# Fitting a minibinder to a Tistrella UPF0235 protein

A phenylalanine, large and hydrophobic, sits on a helix of the UPF0235 protein TMO_3099 from Tistrella, with acidic residues close by. This patch is the target of a 73-residue helical minibinder.

Target sequence: MSDDMTGMAAPAVEREGPANVSIFVKVQPKARKAAIEPARDDGHGRMRLQVKVTAAPEDGKANAAVERLVAEALGIARNRVRVVQGVTDRAKRLGIEGEGFADAEDIAARARGLGA

Starting binder: SELAEILARYREILREIDEVAEEASDKEALEGIFLMFMRRFEELKERGSEEEMRMLLEMFEEFVRLYREIQAQ

Here is the predicted structure of the unmutated complex.
Amino acid sequence: MSDDMTGMAAPAVEREGPANVSIFVKVQPKARKAAIEPARDDGHGRMRLQVKVTAAPEDGKANAAVERLVAEALGIARNRVRVVQGVTDRAKRLGIEGEGFADAEDIAARARGLGA
Amino acid sequence: SELAEILARYREILREIDEVAEEASDKEALEGIFLMFMRRFEELKERGSEEEMRMLLEMFEEFVRLYREIQAQ
Repeated sequence: MSDDMTGMAAPAVEREGPANVSIFVKVQPKARKAAIEPARDDGHGRMRLQVKVTAAPEDGKANAAVERLVAEALGIARNRVRVVQGVTDRAKRLGIEGEGFADAEDIAARARGLGA
Repeated sequence: SELAEILARYREILREIDEVAEEASDKEALEGIFLMFMRRFEELKERGSEEEMRMLLEMFEEFVRLYREIQAQ
């Protein structure tokens, strides 16, 4: 029962309502290239997807780049992904708006596969 | 695999739930019930309780079927 080792590489993804999904990330701004990399434990048991963006860290630029990159990786419209916690921190929670229970579950499943 | 089959059935039920909720006059109450179903399913999945997951899916398939029959009257 304690051998869910495969799931430990997946980023933390939570369902919050009929249509809402959260994904936890760690962002590196001013990277040489944009990338989504395997999740890592943040030291407190939370698996954070590693997200690199070329954008500067200043107000809003890195956040917008993260939102766009993750939306592209999930195959959904950019405005459905928003930074909802950690606006000024590298450790962020992204909120993702689905179109209903089924769409949100599909999004959550795809999100769990990011960085793999 | 057996888990993949269970998850595919779950996703199909969620599609039916979306249809029922979209057409329902009591949408908020139904969404509350469906959220409880979703949370219970996720709890059972974390425990690896495939038998209980199947039983929950069967219960909700029947609930959706009965709800639609009542609404059609």

Every structure and reported effect here comes from computer prediction, not measurement. Each trial edits the working design, meaning the best binder so far, and is compared with it.

## Trial 1

Binder Leu14, on helix 1, rests against the target's Phe101, Ala102 and Glu105. After L14K, how well does this binder bind?

Result: Probably less well than before. Lys14 keeps Ala102 and forms a salt bridge with target Asp106, but leaves Phe101 and Glu105. The binder shifts, making some new contacts while its Tyr10, Arg11 and Asp18 lose old ones. A charge seems a poor substitute for leucine beside the aromatic ring.

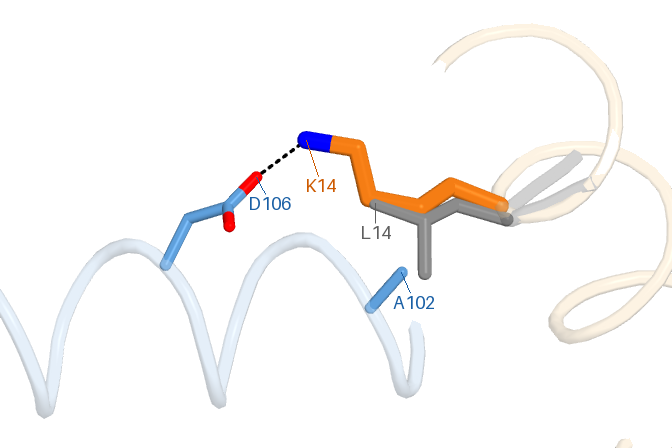
L14K with target Ala102 and Asp106, the old binder laid onto the new pose (old side chain gray, new one orange, target residues blue). Here and below, any dashes link polar atoms that lie close in one sampled model; a bond that most other predictions lack is treated as absent in the text.

## Trial 2

Binder Glu42, on helix 2, lies near the like-charged target Glu105. What is E42S likely to do to binding?

Result: Likely diminish it greatly. The complex can no longer be modelled with confidence. Removing a repulsion might be expected to help, so the contacts do not explain this.

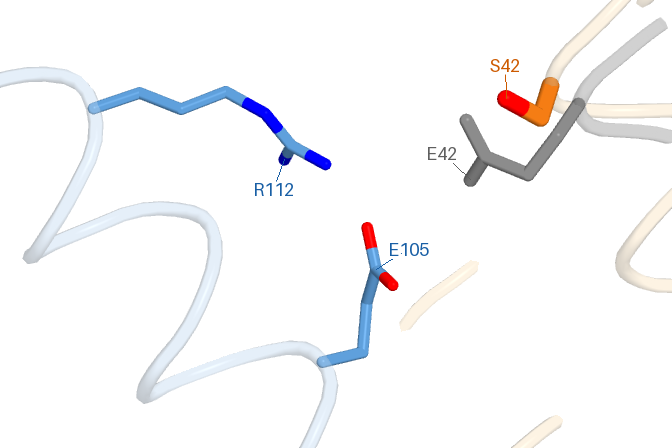
E42S with target Glu105 and Arg112.

## Trial 3

On binder helix 2, Glu31 grazes target Pro18 and Phe101, while Leu35 lies against Gly17, Pro18 and Phe101. Do E31A and L35F together compromise recognition of the target?

Result: Yes, predicted recognition is severely compromised, and the binder's placement becomes uncertain. One side chain shrinks as its neighbor grows, and this trial cannot separate their effects.

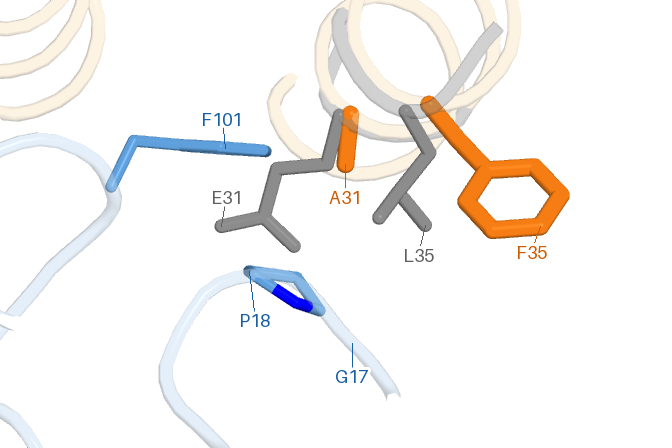
E31A and L35F with target Gly17, Pro18 and Phe101, the variant laid onto the earlier pose.

## Trial 4

Binder Glu28, early in helix 2, has no lasting contact with the target. Would E28P leave the binder binding any differently from the working design?

Result: Yes, more weakly, by prediction. Pro28 makes no regular contact either. Proline restricts the backbone and lacks an amide hydrogen, so it may disturb the helix.

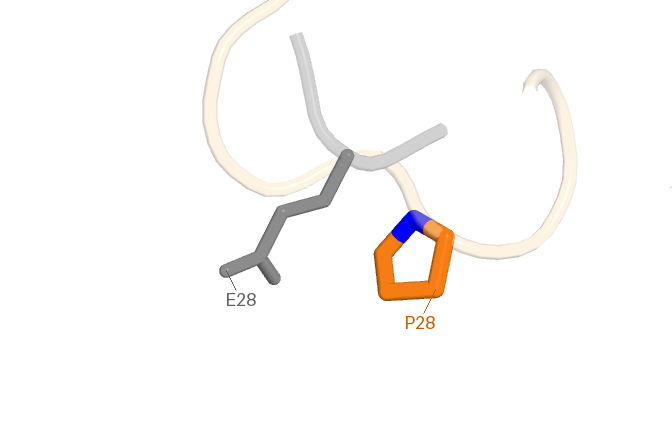
E28P, with no target residue close enough to draw.

## Trial 5

Binder Arg11, on helix 1, forms a salt bridge with target Asp106. True or false: the R11K variant binds less tightly than the working design.

Result: True; it is predicted to bind far less tightly, with no reliable docking. Lysine keeps the charge, which suggests that arginine's longer reach or forked hydrogen-bonding tip matters here.

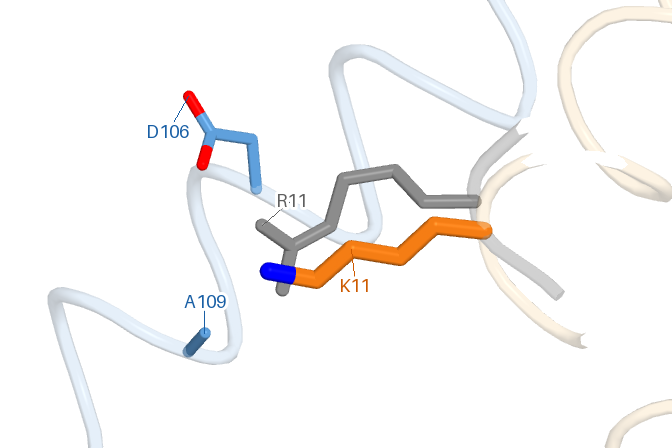
R11K with target Asp106 and Ala109.

## Trial 6

Binder Leu35 touches target Gly17, Pro18 and Phe101, and binder Lys45, further along helix 2, sits near the like-charged target Arg112. After L35F and K45L, how well does this binder bind?

Result: Probably less well than before. Phe35 spreads along the target strand of Arg15, Glu16 and Gly17 and still reaches Phe101, while Leu45 makes no lasting contact. These contacts do not account for the decline, and neither edit can be singled out.

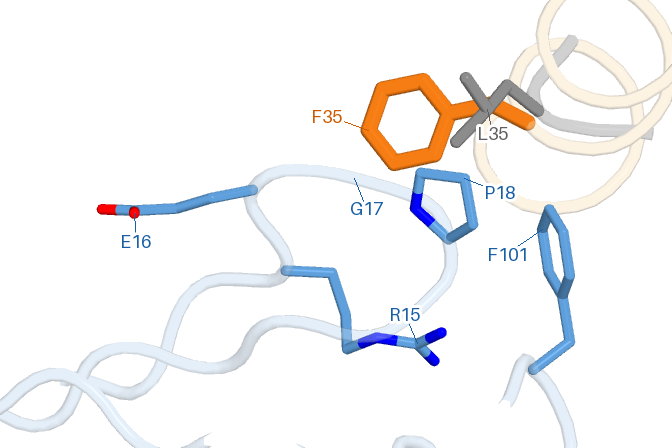
L35F with target Arg15, Glu16, Gly17, Pro18 and Phe101.

## Trial 7

Binder Arg11 pairs with target Asp106, and binder Leu35 covers target Gly17, Pro18 and Phe101. What are R11S and L35G together likely to do to binding?

Result: Likely diminish it sharply. No trustworthy complex emerges. Serine cannot form the salt bridge, and glycine offers no side chain for packing, so either could be responsible.

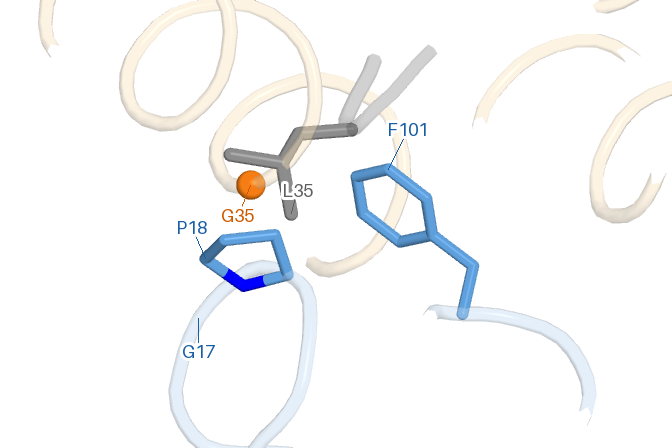
L35G with target Gly17, Pro18 and Phe101.

## Trial 8

Binder Ile17 and Phe34, from helices 1 and 2, both press on target Phe101. Do I17N and F34Y together compromise recognition?

Result: Yes, modelled recognition suffers badly, and how the chains meet is left in doubt. Both edits bring polar groups into a hydrophobic pocket, where burying them is probably costly, though their shares are unknown.

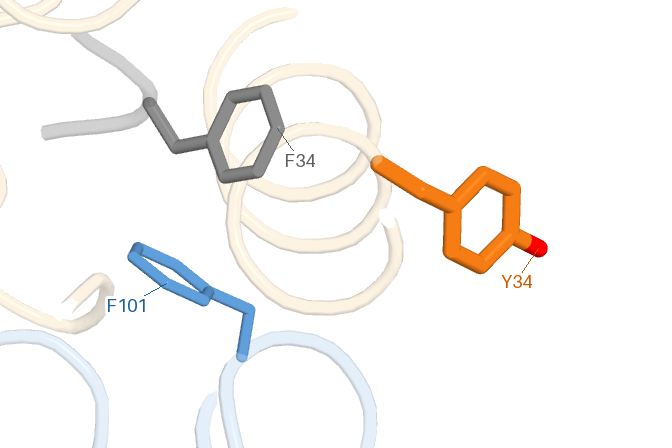
F34Y with target Phe101, the variant laid onto the earlier pose.

## Trial 9

Binder Arg11 bridges to target Asp106, and binder Leu35 meets target Gly17, Pro18 and Phe101. Would R11D with L35Y change how the binder binds?

Result: Yes, it is expected to bind much more weakly, with no dependable placement. Asp11 would face a like charge, and every replacement of Arg11 has accompanied a steep decline. Tyrosine's part cannot be judged separately.

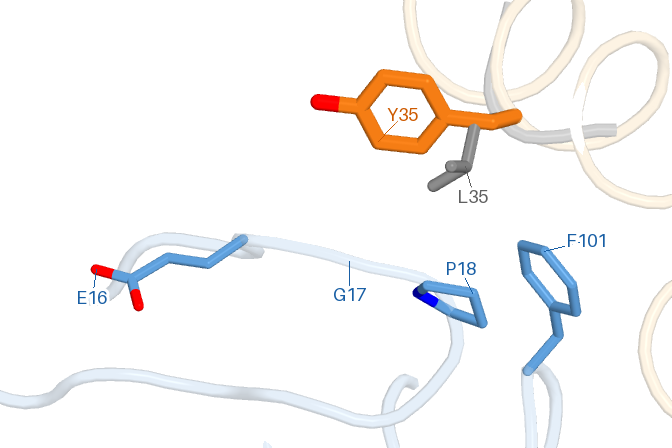
L35Y with target Glu16, Gly17, Pro18 and Phe101, the variant laid onto the earlier pose.

## Trial 10

Binder Leu35 contacts target Gly17, Pro18 and Phe101, and binder Met38, a turn along the helix, contacts target Arg15 and Phe101. True or false: the variant with L35F and M38V binds less tightly than the working design.

Result: False; it is predicted to bind more tightly. Phe35 lies along target Arg15, Glu16 and Gly17, and Val38 keeps methionine's partners. The compact valine may leave room for the ring. L35F fared worse in its earlier pairings, so the credit belongs to the combination. Both edits enter the working design.

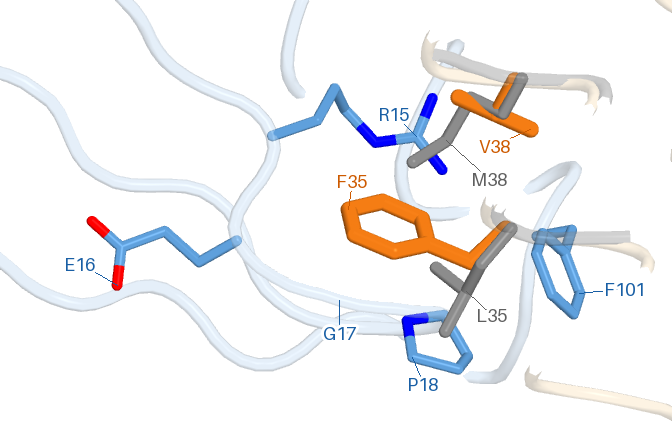
L35F and M38V with target Arg15, Glu16, Gly17, Pro18 and Phe101.

## Trial 11

Binder Gly32, within helix 2, does not consistently touch the target. After G32A, how well does this binder bind?

Result: Probably better than before. Ala32 also stays clear, but binder Glu42 now rests against target Arg15. Alanine favors a helix far more than glycine does and may steady this one. G32A is carried forward.

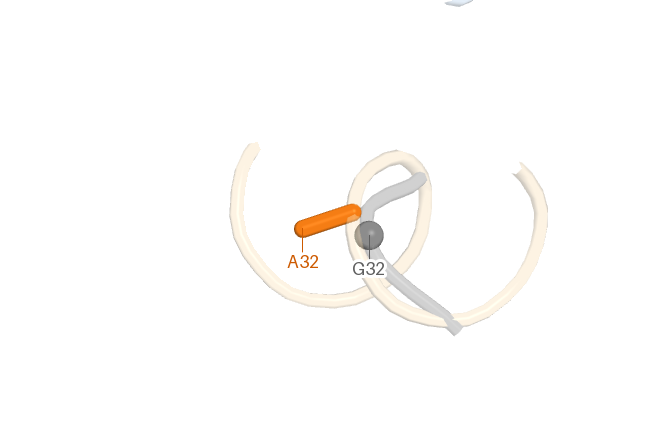
G32A, with no target residue close enough to draw.

## Trial 12

Binder Ala21, on helix 1, has no regular partner on the target. What is A21V likely to do to binding?

Result: Likely enhance it. Val21 gains no lasting target contact, so the interface offers no direct explanation; the larger side chain may improve packing within the binder. A21V joins the working design.

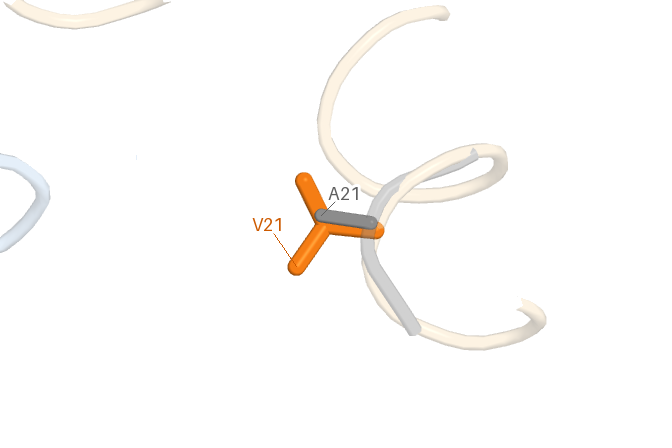
A21V, with no target residue close enough to draw.

## Trial 13

Binder Glu46, late in helix 2, makes no persistent target contact. Does E46M compromise recognition?

Result: No, predicted recognition is essentially unaffected. Met46 stays off the target too, and both residues suit a helix. The working design keeps Glu46.

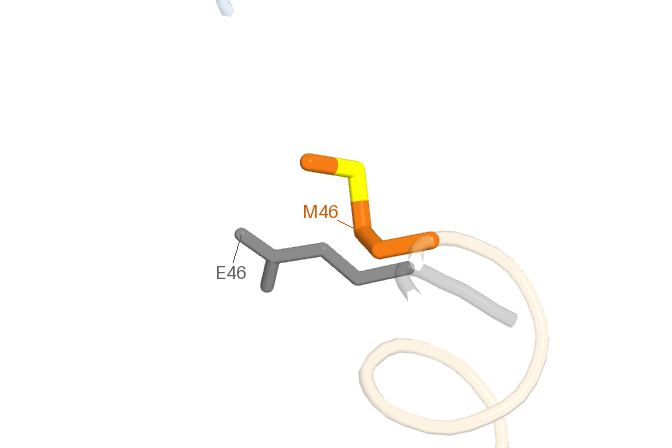
E46M, with no target residue close enough to draw.

## Trial 14

In the working design, binder Glu31 now leans on target Pro18 and Phe101. Would E31A alone leave the binder binding any differently?

Result: Yes, far more weakly, according to the prediction. Ala31 touches the same residues, so no lost partner explains the drop. Glutamate's length or polarity may matter, and this edit could have contributed to the outcome of trial 3.

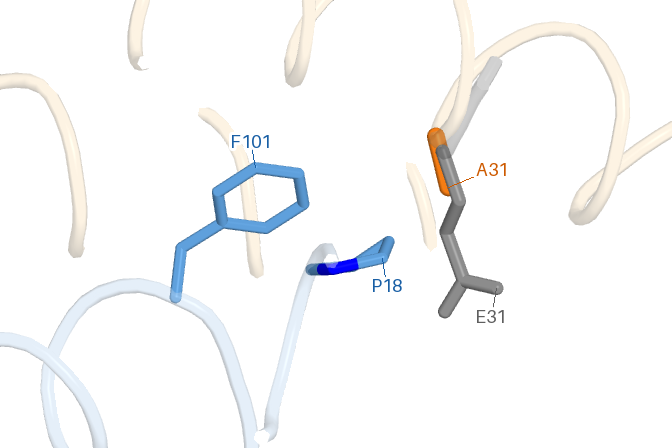
E31A with target Pro18 and Phe101.

## Trial 15

Binder Tyr10, on helix 1, lies against target Glu105. True or false: the Y10L variant binds less tightly than the working design.

Result: True; its computed binding is much weaker. Leu10 loses hold of Glu105. Binder Phe35 also parts from target Pro18, and binder Glu42 from target Arg15. The long aromatic side chain seems to help seat the whole interface.

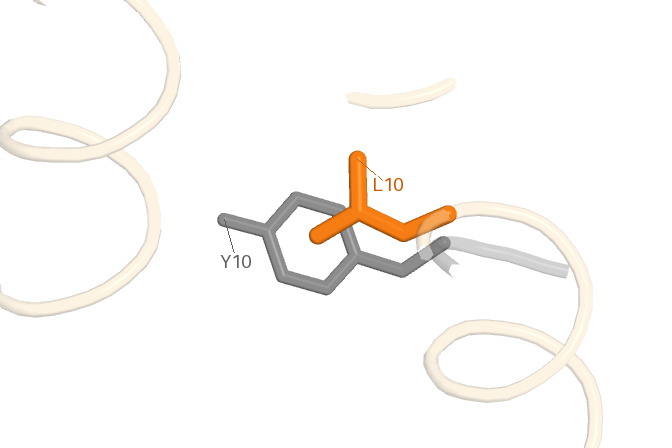
Y10L, the old binder laid onto the new pose, with no target residue close enough to draw.

## Trial 16

Binder Glu31 touches target Pro18 and Phe101, while binder Leu66, on helix 3, has no lasting target contact. After E31A and L66E, how well does this binder bind?

Result: Probably far less well than before, and the modelled arrangement is unreliable. E31A alone causes a large drop, so any added cost of a charge at position 66 is unknown.

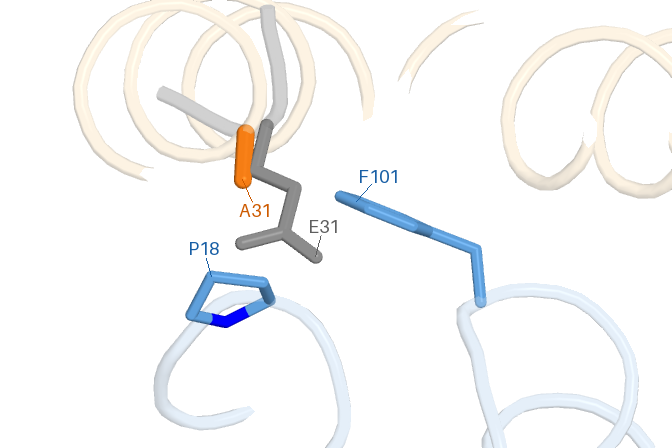
E31A with target Pro18 and Phe101.

## Trial 17

Binder Glu42 now touches target Arg15 and forms a salt bridge with Arg112, while remaining near the like-charged Glu105. What is E42S likely to do to binding in this setting?

Result: Likely nothing. Ser42 gives up these interactions, and binder Glu31 slips off target Phe101. The same edit was very costly in trial 2, so the edits adopted since may have made the interface less dependent on this position. The working design retains Glu42.

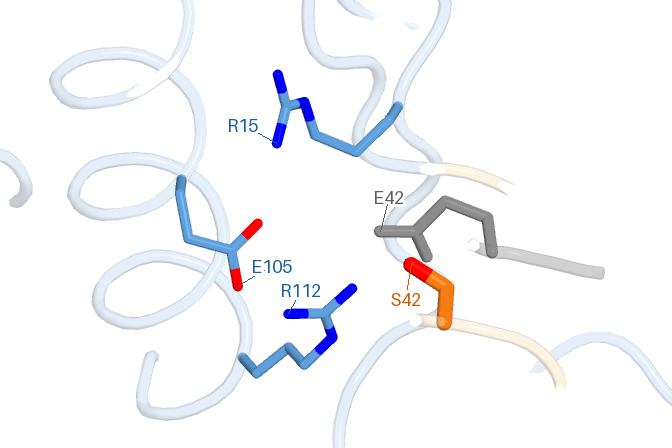
E42S with target Arg15, Glu105 and Arg112.

## Trial 18

Binder Lys45 sits near the like-charged target Arg112, and binder Glu46 has no regular target partner. Do K45L and E46M together compromise recognition?

Result: Yes, recognition is predicted to suffer. Leu45 only brushes Arg112, and Met46 stays clear. E46M alone was neutral, which points to K45L or the pairing. K45L also featured in the decline of trial 6, though the contacts do not show why lysine would be preferred.

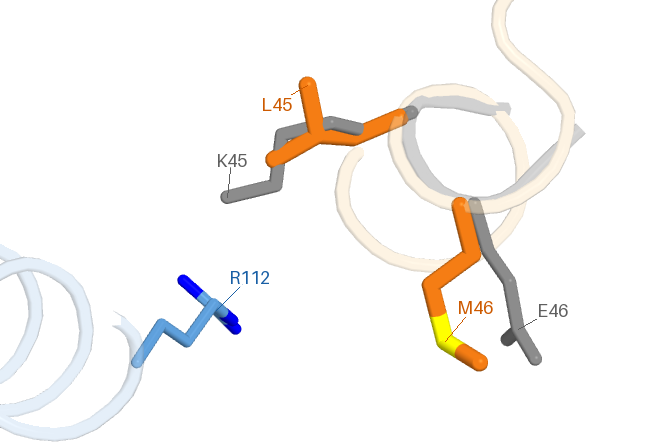
K45L and E46M with target Arg112, the old binder laid onto the new pose.

## Trial 19

Binder Phe34 presses against target Phe101. Would F34W leave the binder binding any differently from the working design?

Result: Yes, it is expected to bind more weakly. Trp34 still meets Phe101. Binder Arg11 gains packing against target Ala102 and Asp106, and binder Lys45 gains a salt bridge with target Glu105, so more contacts need not mean a better design. The bigger ring may fit the pocket less well.

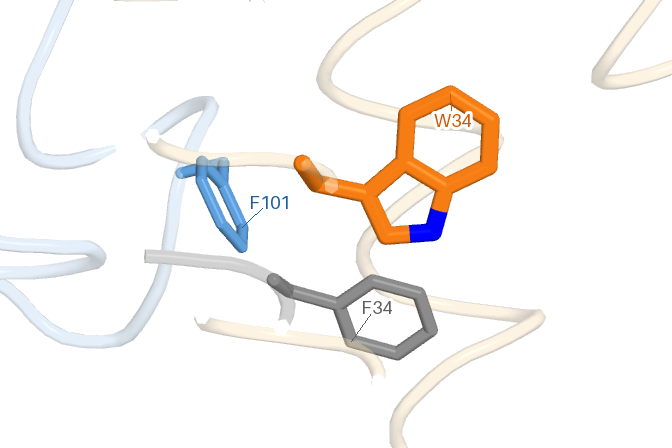
F34W with target Phe101.

## The best design and what the target wants

The best design comes from trial 12 and carries A21V, G32A, L35F and M38V. Its interface is modelled with confidence, and its predicted binding is far better than that of the starting binder.

Final binder: SELAEILARYREILREIDEVVEEASDKEALEAIFFMFVRRFEELKERGSEEEMRMLLEMFEEFVRLYREIQAQ

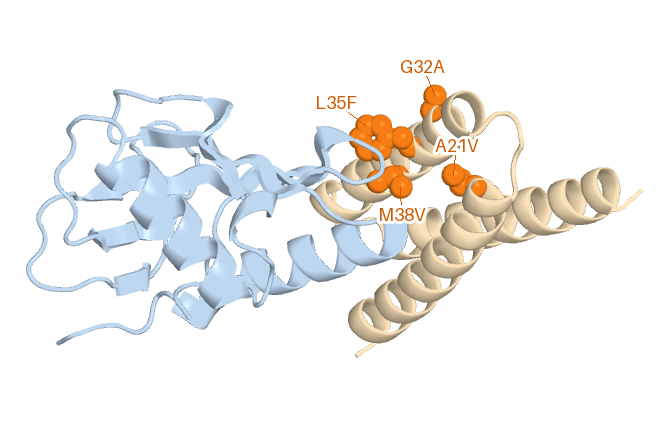
The final complex, with the target pale blue, the binder pale orange and the side chains that differ from the start as orange spheres.

The predictions favor a hydrophobic pocket around target Phe101, built from binder Leu14, Ile17, Phe34 and Val38. At its rim, binder Asp18, which no trial changes, hydrogen-bonds to the backbone of target Phe101 and Ala102, and binder Glu31 lies over target Pro18 and Phe101.

Along the acidic stretch of the target helix, they favor arginine at binder position 11 to pair with Asp106, and tyrosine at 10 to lie against Glu105. Over the target's Arg15 to Pro18, they favor phenylalanine at binder position 35 together with valine at 38. Away from direct contact, they prefer alanine at 32 and valine at 21, perhaps for a firmer fold.

The predictions argue against polar or charged residues in the pocket, tryptophan at 34, proline at 28, and shorter side chains at 10, 11 or 31. They also give no reward for removing the apparent charge clashes at 42 and 45.